# Editing a minibinder against S-adenosylmethionine decarboxylase proenzyme

The target is S-adenosylmethionine decarboxylase proenzyme from a Dehalococcoidia bacterium.

Target sequence: MPKELSLHLLIDGSFGDINKMYDQDALANFLREYPSTLGMNIIHGPVVLPYSAPNPLDSGISGFVVIAESHISVHTFPERNYINIDIFSCRSFDSDKAISDIKAFFSLQTIKSWLVERGLEYLDQNPDGPSNTNQLDAAVNTN

Starting binder sequence: SPSRRRIDRLTDAFMDVVRFLVDAIENGDGSPEEIQELIEQARILLKALKAAIPADADDEARRRARRRRDQ

Predicted starting complex, target first:
């Protein structure tokens, strides 16, 4: 197993290109081509399907691609001009690049993201777990 | 912490749903309705996962992003 931390990046975006949020082919192409730009290799997919939500305003398109023991998923909500994307990888990746690329591809005017570090290496590297050590700054600076 | 354990459980559950979805598609046994249900579950788990992330970590990420843009 690599010594790298597992990262799970979750992204919410709004006020983007609604046409892409309805466009199954554009989403499939994104999921097929984008992972390699983060150093990821697809083992299955993409799968891109329309989704009928219980609340019709939440309907849209859902897509995913599997990358070894990781994945990328996209869920669009065109009636809300909203998209959520998650990238989970057992290896570290450039999350700032991913946020920037996704913002550009979907023309998002607003974006919110969450980044979760997982794995035994995370636990070993943060034995104190203190908020005062600027742990997030150190992780960002060393990327 | 209780929040970290919940995040871990939700992430594991989400990965199980992804694996079930892959199985349903690869085996050709998944009906469109079953695939829709699995997608629904994935959406619910992602929403729950975002809600489980601590507010302090979220506030800190926003403050750091603002600092970087100001520099």
């Amino acid at each position: 197993m690599p010594k790298e931390l597992s990262l799970h990046l979750l992204i919410d975006g709004s006020f983007g290109d609604i046409n892409k949020m309805y466009d199954q082919d554009a989403l499939a192409n994104f999921l097929r081509e984008y992972p390699s730009t983060l150093g990821m290799n697809i083992i299955h997919g993409p799968v891109v399907l329309p989704y009928s939500a219980p609340n019709p305003l939440d309907s849209g398109i859902s897509g995913f691609v599997v990358i070894a023991e990781s994945h990328i998923s996209v869920h669009t909500f065109p009636e809300r001009n909203y998209i959520n994307i998650d990238i989970f990888s057992c290896r570290s990746f450039d999350s700032d690049k991913a946020i920037s690329d996704i913002k550009a591809f979907f023309s998002l005017q607003t974006i919110k993201s969450w980044l979760v570090e997982r794995g035994l290496e995370y636990l070993d590297q943060n034995p104190d777990g203190p908020s005062n050590t600027n742990q997030l700054d150190a992780a960002v600076n060393t990327n | 912490s209780p929040s970290r354990r919940r995040i871990d459980r939700l992430t594991d559950a989400f990965m199980d749903v992804v694996r079930f979805l892959v199985d349903a598609i690869e085996n050709g046994d998944g009906s469109p309705e079953e695939i829709q249900e699995l997608i629904e579950q994935a959406r619910i788990l992602l929403k729950a996962l975002k809600a489980a992330i601590p507010a302090d970590a979220d506030d800190e990420a926003r403050r750091r992003a603002r600092r970087r843009r100001d520099q």

Every structure and every effect on binding described here is a computed estimate, and none has been measured.

## Proline in place of Glu40, tyrosine in place of Arg64

Q: What happens when the second and third helices change together?

A: The mutant ranks lower than the starting design, with no reliable pose. Glu40 hydrogen-bonds to the target's Tyr51, while Arg64 has no steady partner. Proline may disrupt the second helix, but the two edits cannot be judged separately.

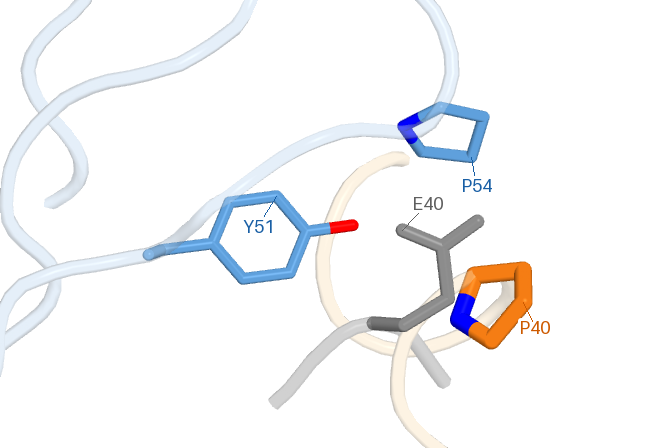
Proline in place of Glu40, overlaid on the earlier pose near Tyr51 and Pro54, with the old side chain gray, the new one orange and target residues blue. In every panel, a dashed line is a polar contact in that particular model; only those that persist from model to model count as bonds in the text.

## Methionine in place of Arg43

Q: Can an uncharged chain do this second-helix arginine's job?

A: The edit is predicted to be deleterious, and the placement becomes uncertain. Arg43 lies against the target's Tyr51, His75 and Phe77 and hydrogen-bonds to Ser62 and the Asp58 backbone. Methionine is long but lacks the polar tip, which probably matters here.

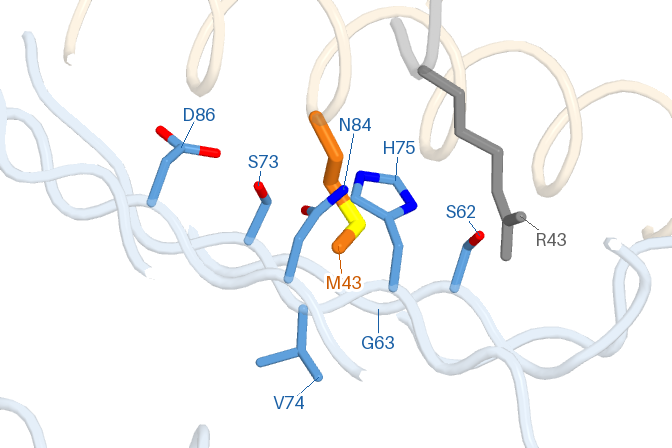
Methionine in place of Arg43, overlaid on the earlier pose near target Ser62, His75 and Asn84.

## Phenylalanine in place of Ala42

Q: What does a ring do at this second-helix position?

A: It is expected to enhance affinity, and the mutant becomes the current lead. Alanine makes no steady contact, whereas phenylalanine reaches Phe64, Ser73 and His75 on the target's strands, plausibly filling vacant space. The pose shifts, and the binder's Arg62 meets the target's Leu115.

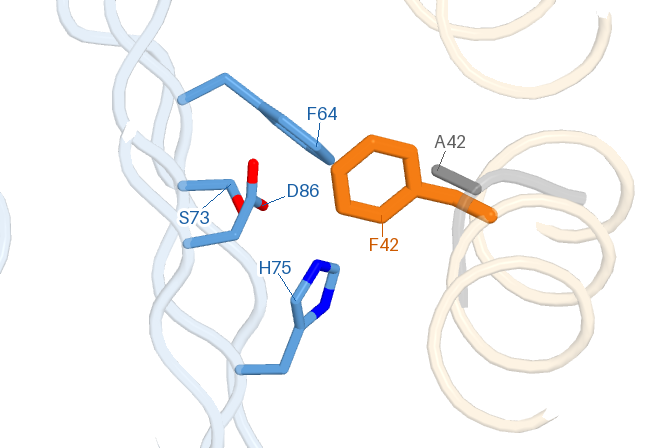
Phenylalanine in place of Ala42, with target Phe64, Ser73, His75 and Asp86.

## Arginine in place of Lys50

Q: Does the kind of positive charge matter late in the second helix?

A: The swap is predicted to be neutral, so the current lead stays. Both residues form a salt bridge with the target's Asp12 and rest on Leu10 and Trp114. Arginine adds contact with Asn84 but drops a backbone hydrogen bond to Trp114, apparently an even trade.

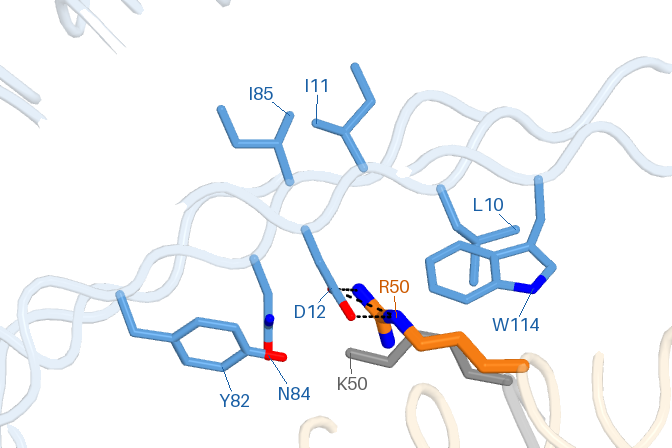
Arginine in place of Lys50, with target Leu10, Asp12, Asn84 and Trp114.

## Arginine in place of Glu40

Q: What if the charge at position 40 is reversed?

A: The mutant ranks level with the current lead and is not kept. Arginine still lies against the target's Tyr51, without glutamate's hydrogen bond. Neither that bond nor the negative charge seems essential.

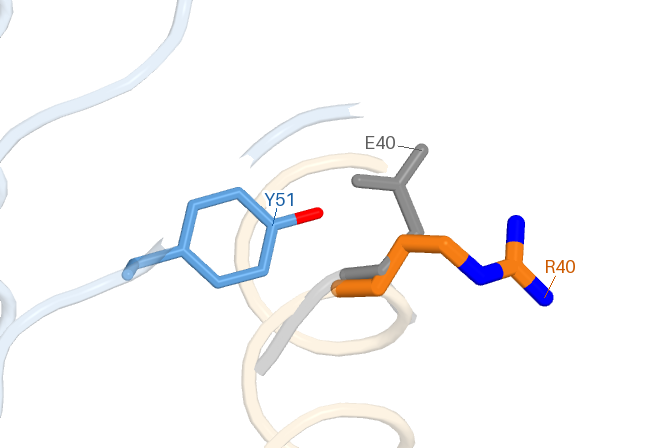
Arginine in place of Glu40, beside target Tyr51.

## Tryptophan in place of Asp12

Q: How does the first helix respond to trading an acid for a large ring?

A: Predicted binding is about the same, and the edit is dropped. The binder's Asp12 forms a salt bridge with the target's Arg118, which tryptophan only grazes in a shifted pose. This bridge appears dispensable.

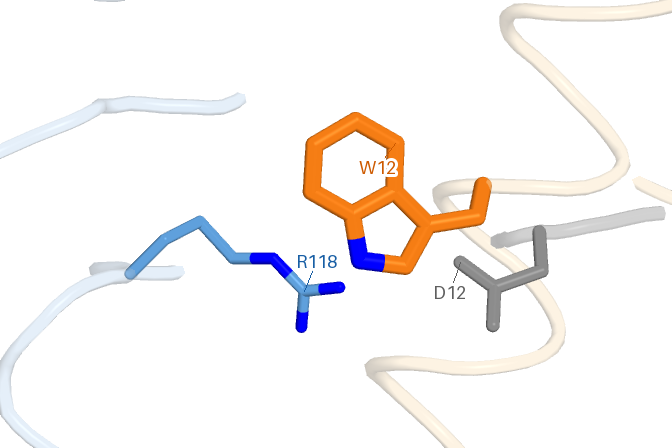
Tryptophan in place of the binder's Asp12, beside target Arg118.

## Phenylalanine in place of Ser1, alanine in place of Arg4

Q: How sensitive is the binder's N-terminal end?

A: This pair makes a far poorer predicted binder, with no dependable pose. Ser1 has no steady contact, and Arg4 only brushes the target's Val116, Glu117 and Arg118. Such light contacts do not explain the loss.

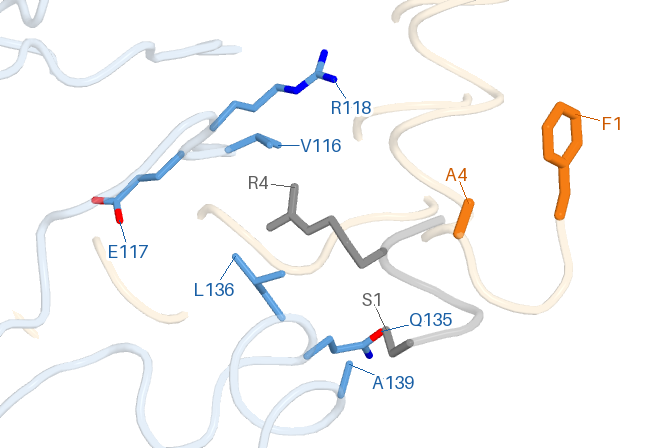
Phenylalanine in place of Ser1 and alanine in place of Arg4, overlaid on the earlier pose near target Val116, Glu117 and Arg118.

## Tyrosine in place of Lys50

Q: Does an aromatic side chain suit position 50?

A: Tyrosine is expected to reduce affinity. It touches the target's Asn84 and Trp114 and hydrogen-bonds to the Ile11 backbone, but gives up lysine's contacts with Leu10 and Asp12. The pose shifts, perhaps because the rigid ring fits awkwardly.

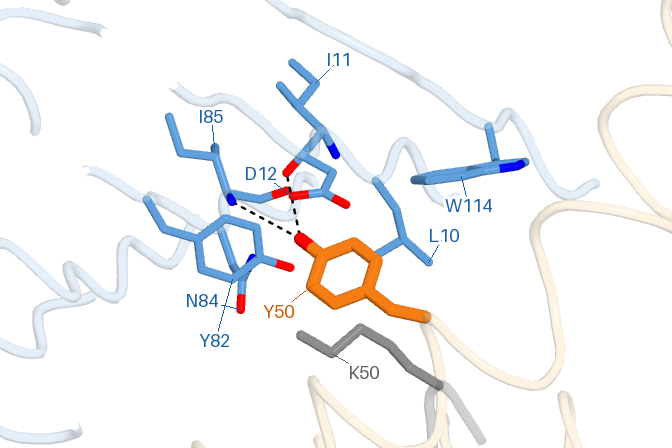
Tyrosine in place of Lys50, with target Leu10, Ile11, Asp12, Asn84 and Trp114.

## Tryptophan in place of Arg43, arginine in place of Pro54

Q: What comes of a ring at 43 and a charge in the loop after the second helix?

A: Together they are expected to hurt. Tryptophan keeps contact with the target's His75 and Phe77 and adds Asn84, but arginine's hydrogen bonds disappear. Arg54 reaches the target's Trp114, where proline had no steady contact, yet sits near the like-charged Lys112. Either edit could be responsible.

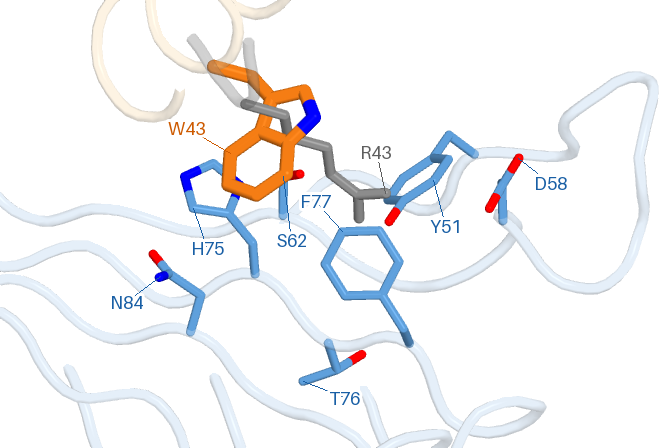
Tryptophan in place of Arg43, with target Tyr51, Ser62, His75, Phe77 and Asn84.

## Glutamine in place of Lys50

Q: Does position 50 need a charge?

A: Glutamine ranks about the same, leaving the current lead in place. In a shifted pose, it stays against the target's Leu10 and replaces the salt bridge to Asp12 with a hydrogen bond. The charge looks optional.

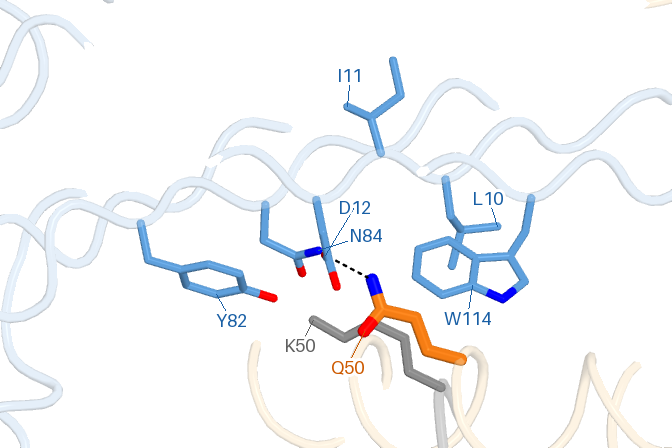
Glutamine in place of Lys50, with target Leu10, Asp12 and Trp114.

## Tyrosine in place of Leu49

Q: What does a larger side chain do one position earlier?

A: It is predicted to be neutral and is not carried forward. Leucine touches the target's Leu10, while tyrosine also reaches Val116 and hydrogen-bonds to His8. Extra contacts need not improve the prediction.

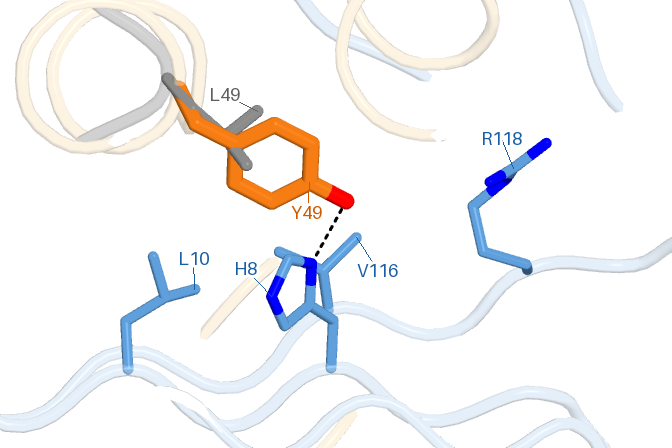
Tyrosine in place of Leu49, with target His8, Leu10 and Val116.

## Leucine in place of Phe42, glycine in place of Ala65

Q: What follows when both side chains shrink?

A: The mutant ranks far lower and has no trustworthy pose. Leucine may cover the target's Phe64, Ser73 and His75 less well than the ring. Ala65 hardly touches the target's Glu117, but glycine could loosen the third helix, so the cause remains open.

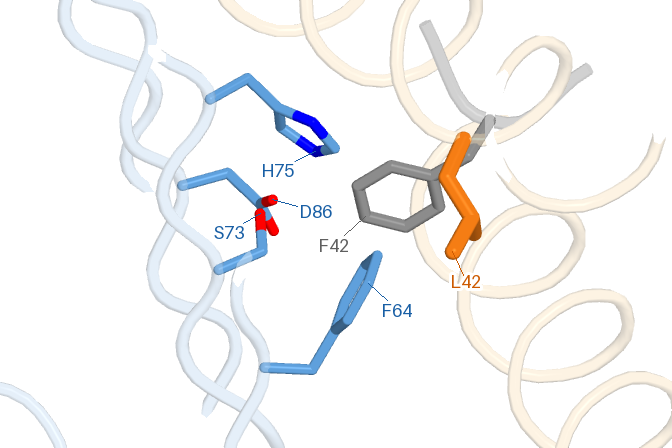
Leucine in place of Phe42, overlaid on the earlier pose near target Phe64, Ser73 and His75.

## Arginine in place of Ser3

Q: Does a charge early in the first helix make a difference?

A: No change in affinity is expected, and the current lead stands. Neither residue holds a steady contact with the target. The pose shifts and the binder's Arg69 pairs with the target's Asp94, to no evident advantage.

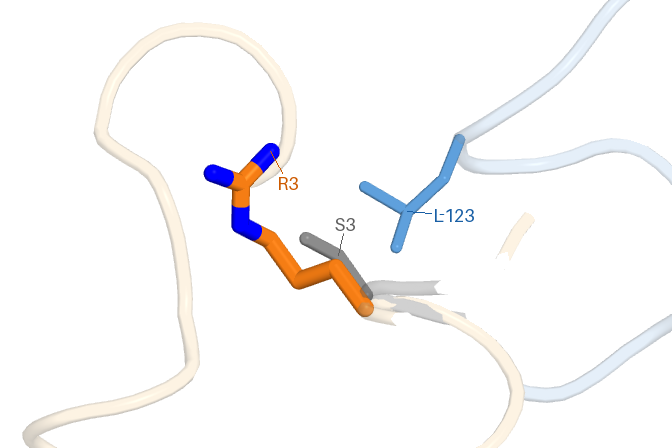
Arginine in place of Ser3, with the old binder overlaid on the new pose near target Leu123.

## Alanine in place of Asp58, proline in place of Arg69

Q: How much rests on these third-helix residues?

A: The pair is predicted to be neutral and is set aside. The binder's Asp58 touches the target's Trp114 and hydrogen-bonds to the Leu115 backbone, and alanine does neither. Position 69 has no steady partner before or after. These contacts seem expendable, although the pose moves.

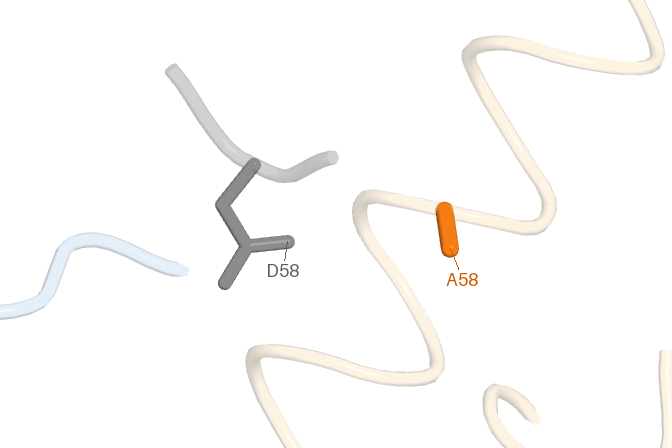
Alanine in place of the binder's Asp58, with the old binder overlaid on the new pose and no target residue close enough to draw.

## Glutamine in place of Arg4, threonine in place of Lys50

Q: What happens when two positive charges go at once?

A: The mutant is a better predicted binder and becomes the current lead. Gln4, like arginine, only skims the target's Val116 and Glu117. Thr50 keeps the packing on Leu10 and Trp114 without the bridge to Asp12. Elsewhere, the binder's Val18 meets the target's Phe64, and Arg43 gains hydrogen bonds to the backbones of Ile61 and Thr76. The binder may seat better, but neither edit can take sole credit.

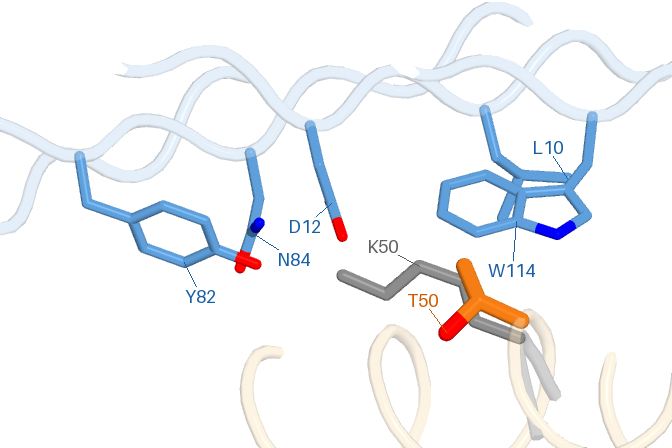
Threonine in place of Lys50, with target Leu10, Asp12 and Trp114.

## Alanine in place of Ile53

Q: Does the size of this loop residue matter?

A: Alanine is expected to reduce affinity sharply, and no convincing pose emerges. Isoleucine nestles against the target's Trp114 and Val116. A methyl group is probably too small to cover that hydrophobic patch.

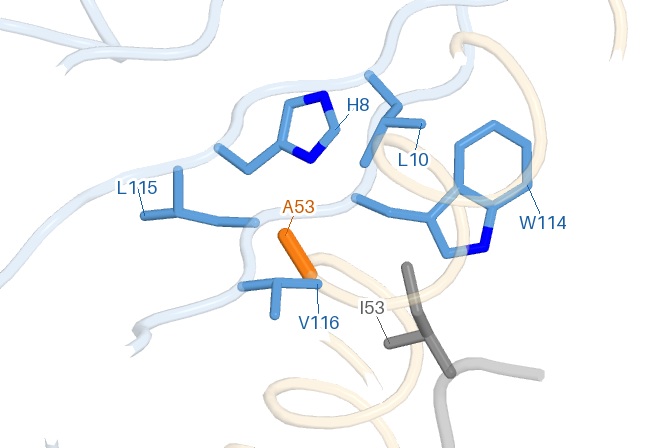
Alanine in place of Ile53, overlaid on the earlier pose near target Trp114 and Val116.

## Methionine in place of Leu46

Q: Are these two hydrophobic residues interchangeable in the second helix?

A: Methionine is predicted to be strongly deleterious. It keeps leucine's contacts with the target's Leu10, Asn84 and Asp86 and adds Ile85. However, the pose shifts, separating the binder's Val18 from Phe64 and its Ile53 from Val116. Leucine's branched shape may seat the helix better.

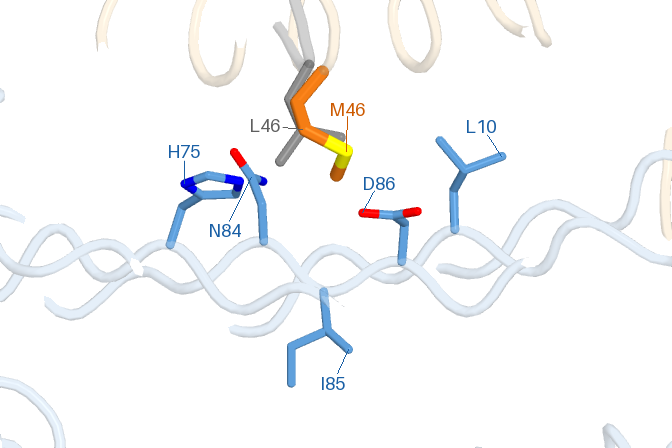
Methionine in place of Leu46, with target Leu10, Asn84, Ile85 and Asp86.

## Glutamine in place of Phe14

Q: What does a polar side chain do at this first-helix position?

A: It is expected to help, and the mutant becomes the current lead. Phenylalanine rests on the target's His8, whereas glutamine lies against His71 and hydrogen-bonds to Asp86. An amide plausibly suits these polar neighbours better. The binder's Met15 also gains contact with the target's Ser70 and His71.

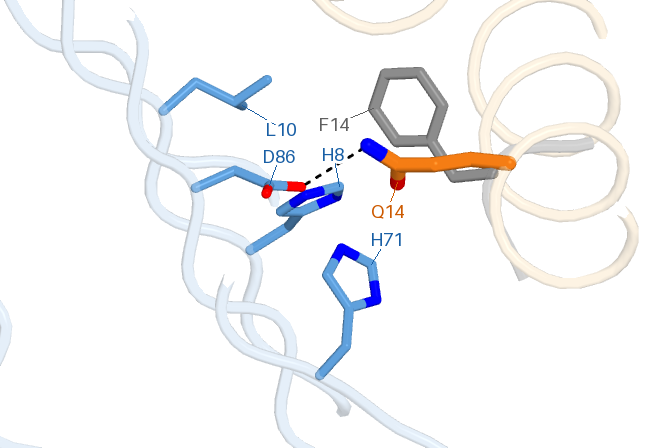
Glutamine in place of Phe14, with target His8, His71 and Asp86.

## The resulting design

The best design carries Gln4, Gln14, Phe42 and Thr50. It ranks far higher than the start, and its interface is predicted with confidence.

Final sequence: SPSQRRIDRLTDAQMDVVRFLVDAIENGDGSPEEIQELIEQFRILLKALTAAIPADADDEARRRARRRRDQ

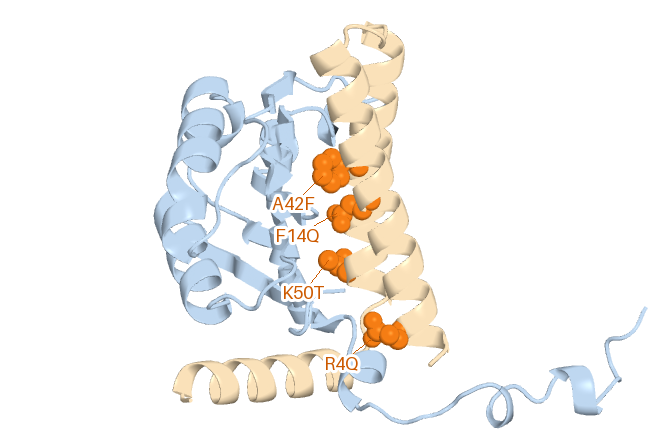
The final complex, with the target pale blue, the binder pale orange and side chains that differ from the start shown as orange spheres.

## What this target wants

The predictions favor an interface centred on the binder's second helix and the following loop. They favor an aromatic ring at 42 against the target's Phe64, Ser73 and His75, and arginine at 43 to hydrogen-bond with Ser62 and nearby backbone. Leucine suits 46, beside Leu10, and a substantial hydrophobic residue such as isoleucine suits 53, over Trp114 and Val116. In the first helix, glutamine at 14 is preferred beside the target's His71 and Asp86.

Position 50 accepts charged or neutral residues that stay against the target's Leu10, with threonine favored when paired with Gln4. Binder positions 3, 12, 40 and 49 show some latitude, and added contacts or salt bridges do not by themselves promise a gain.

The predictions argue against methionine at 43 or 46, tyrosine at 50 and alanine at 53. Proline at 40, leucine at 42, tryptophan at 43 and alanine at 4 also call for caution, though each is seen only alongside another edit.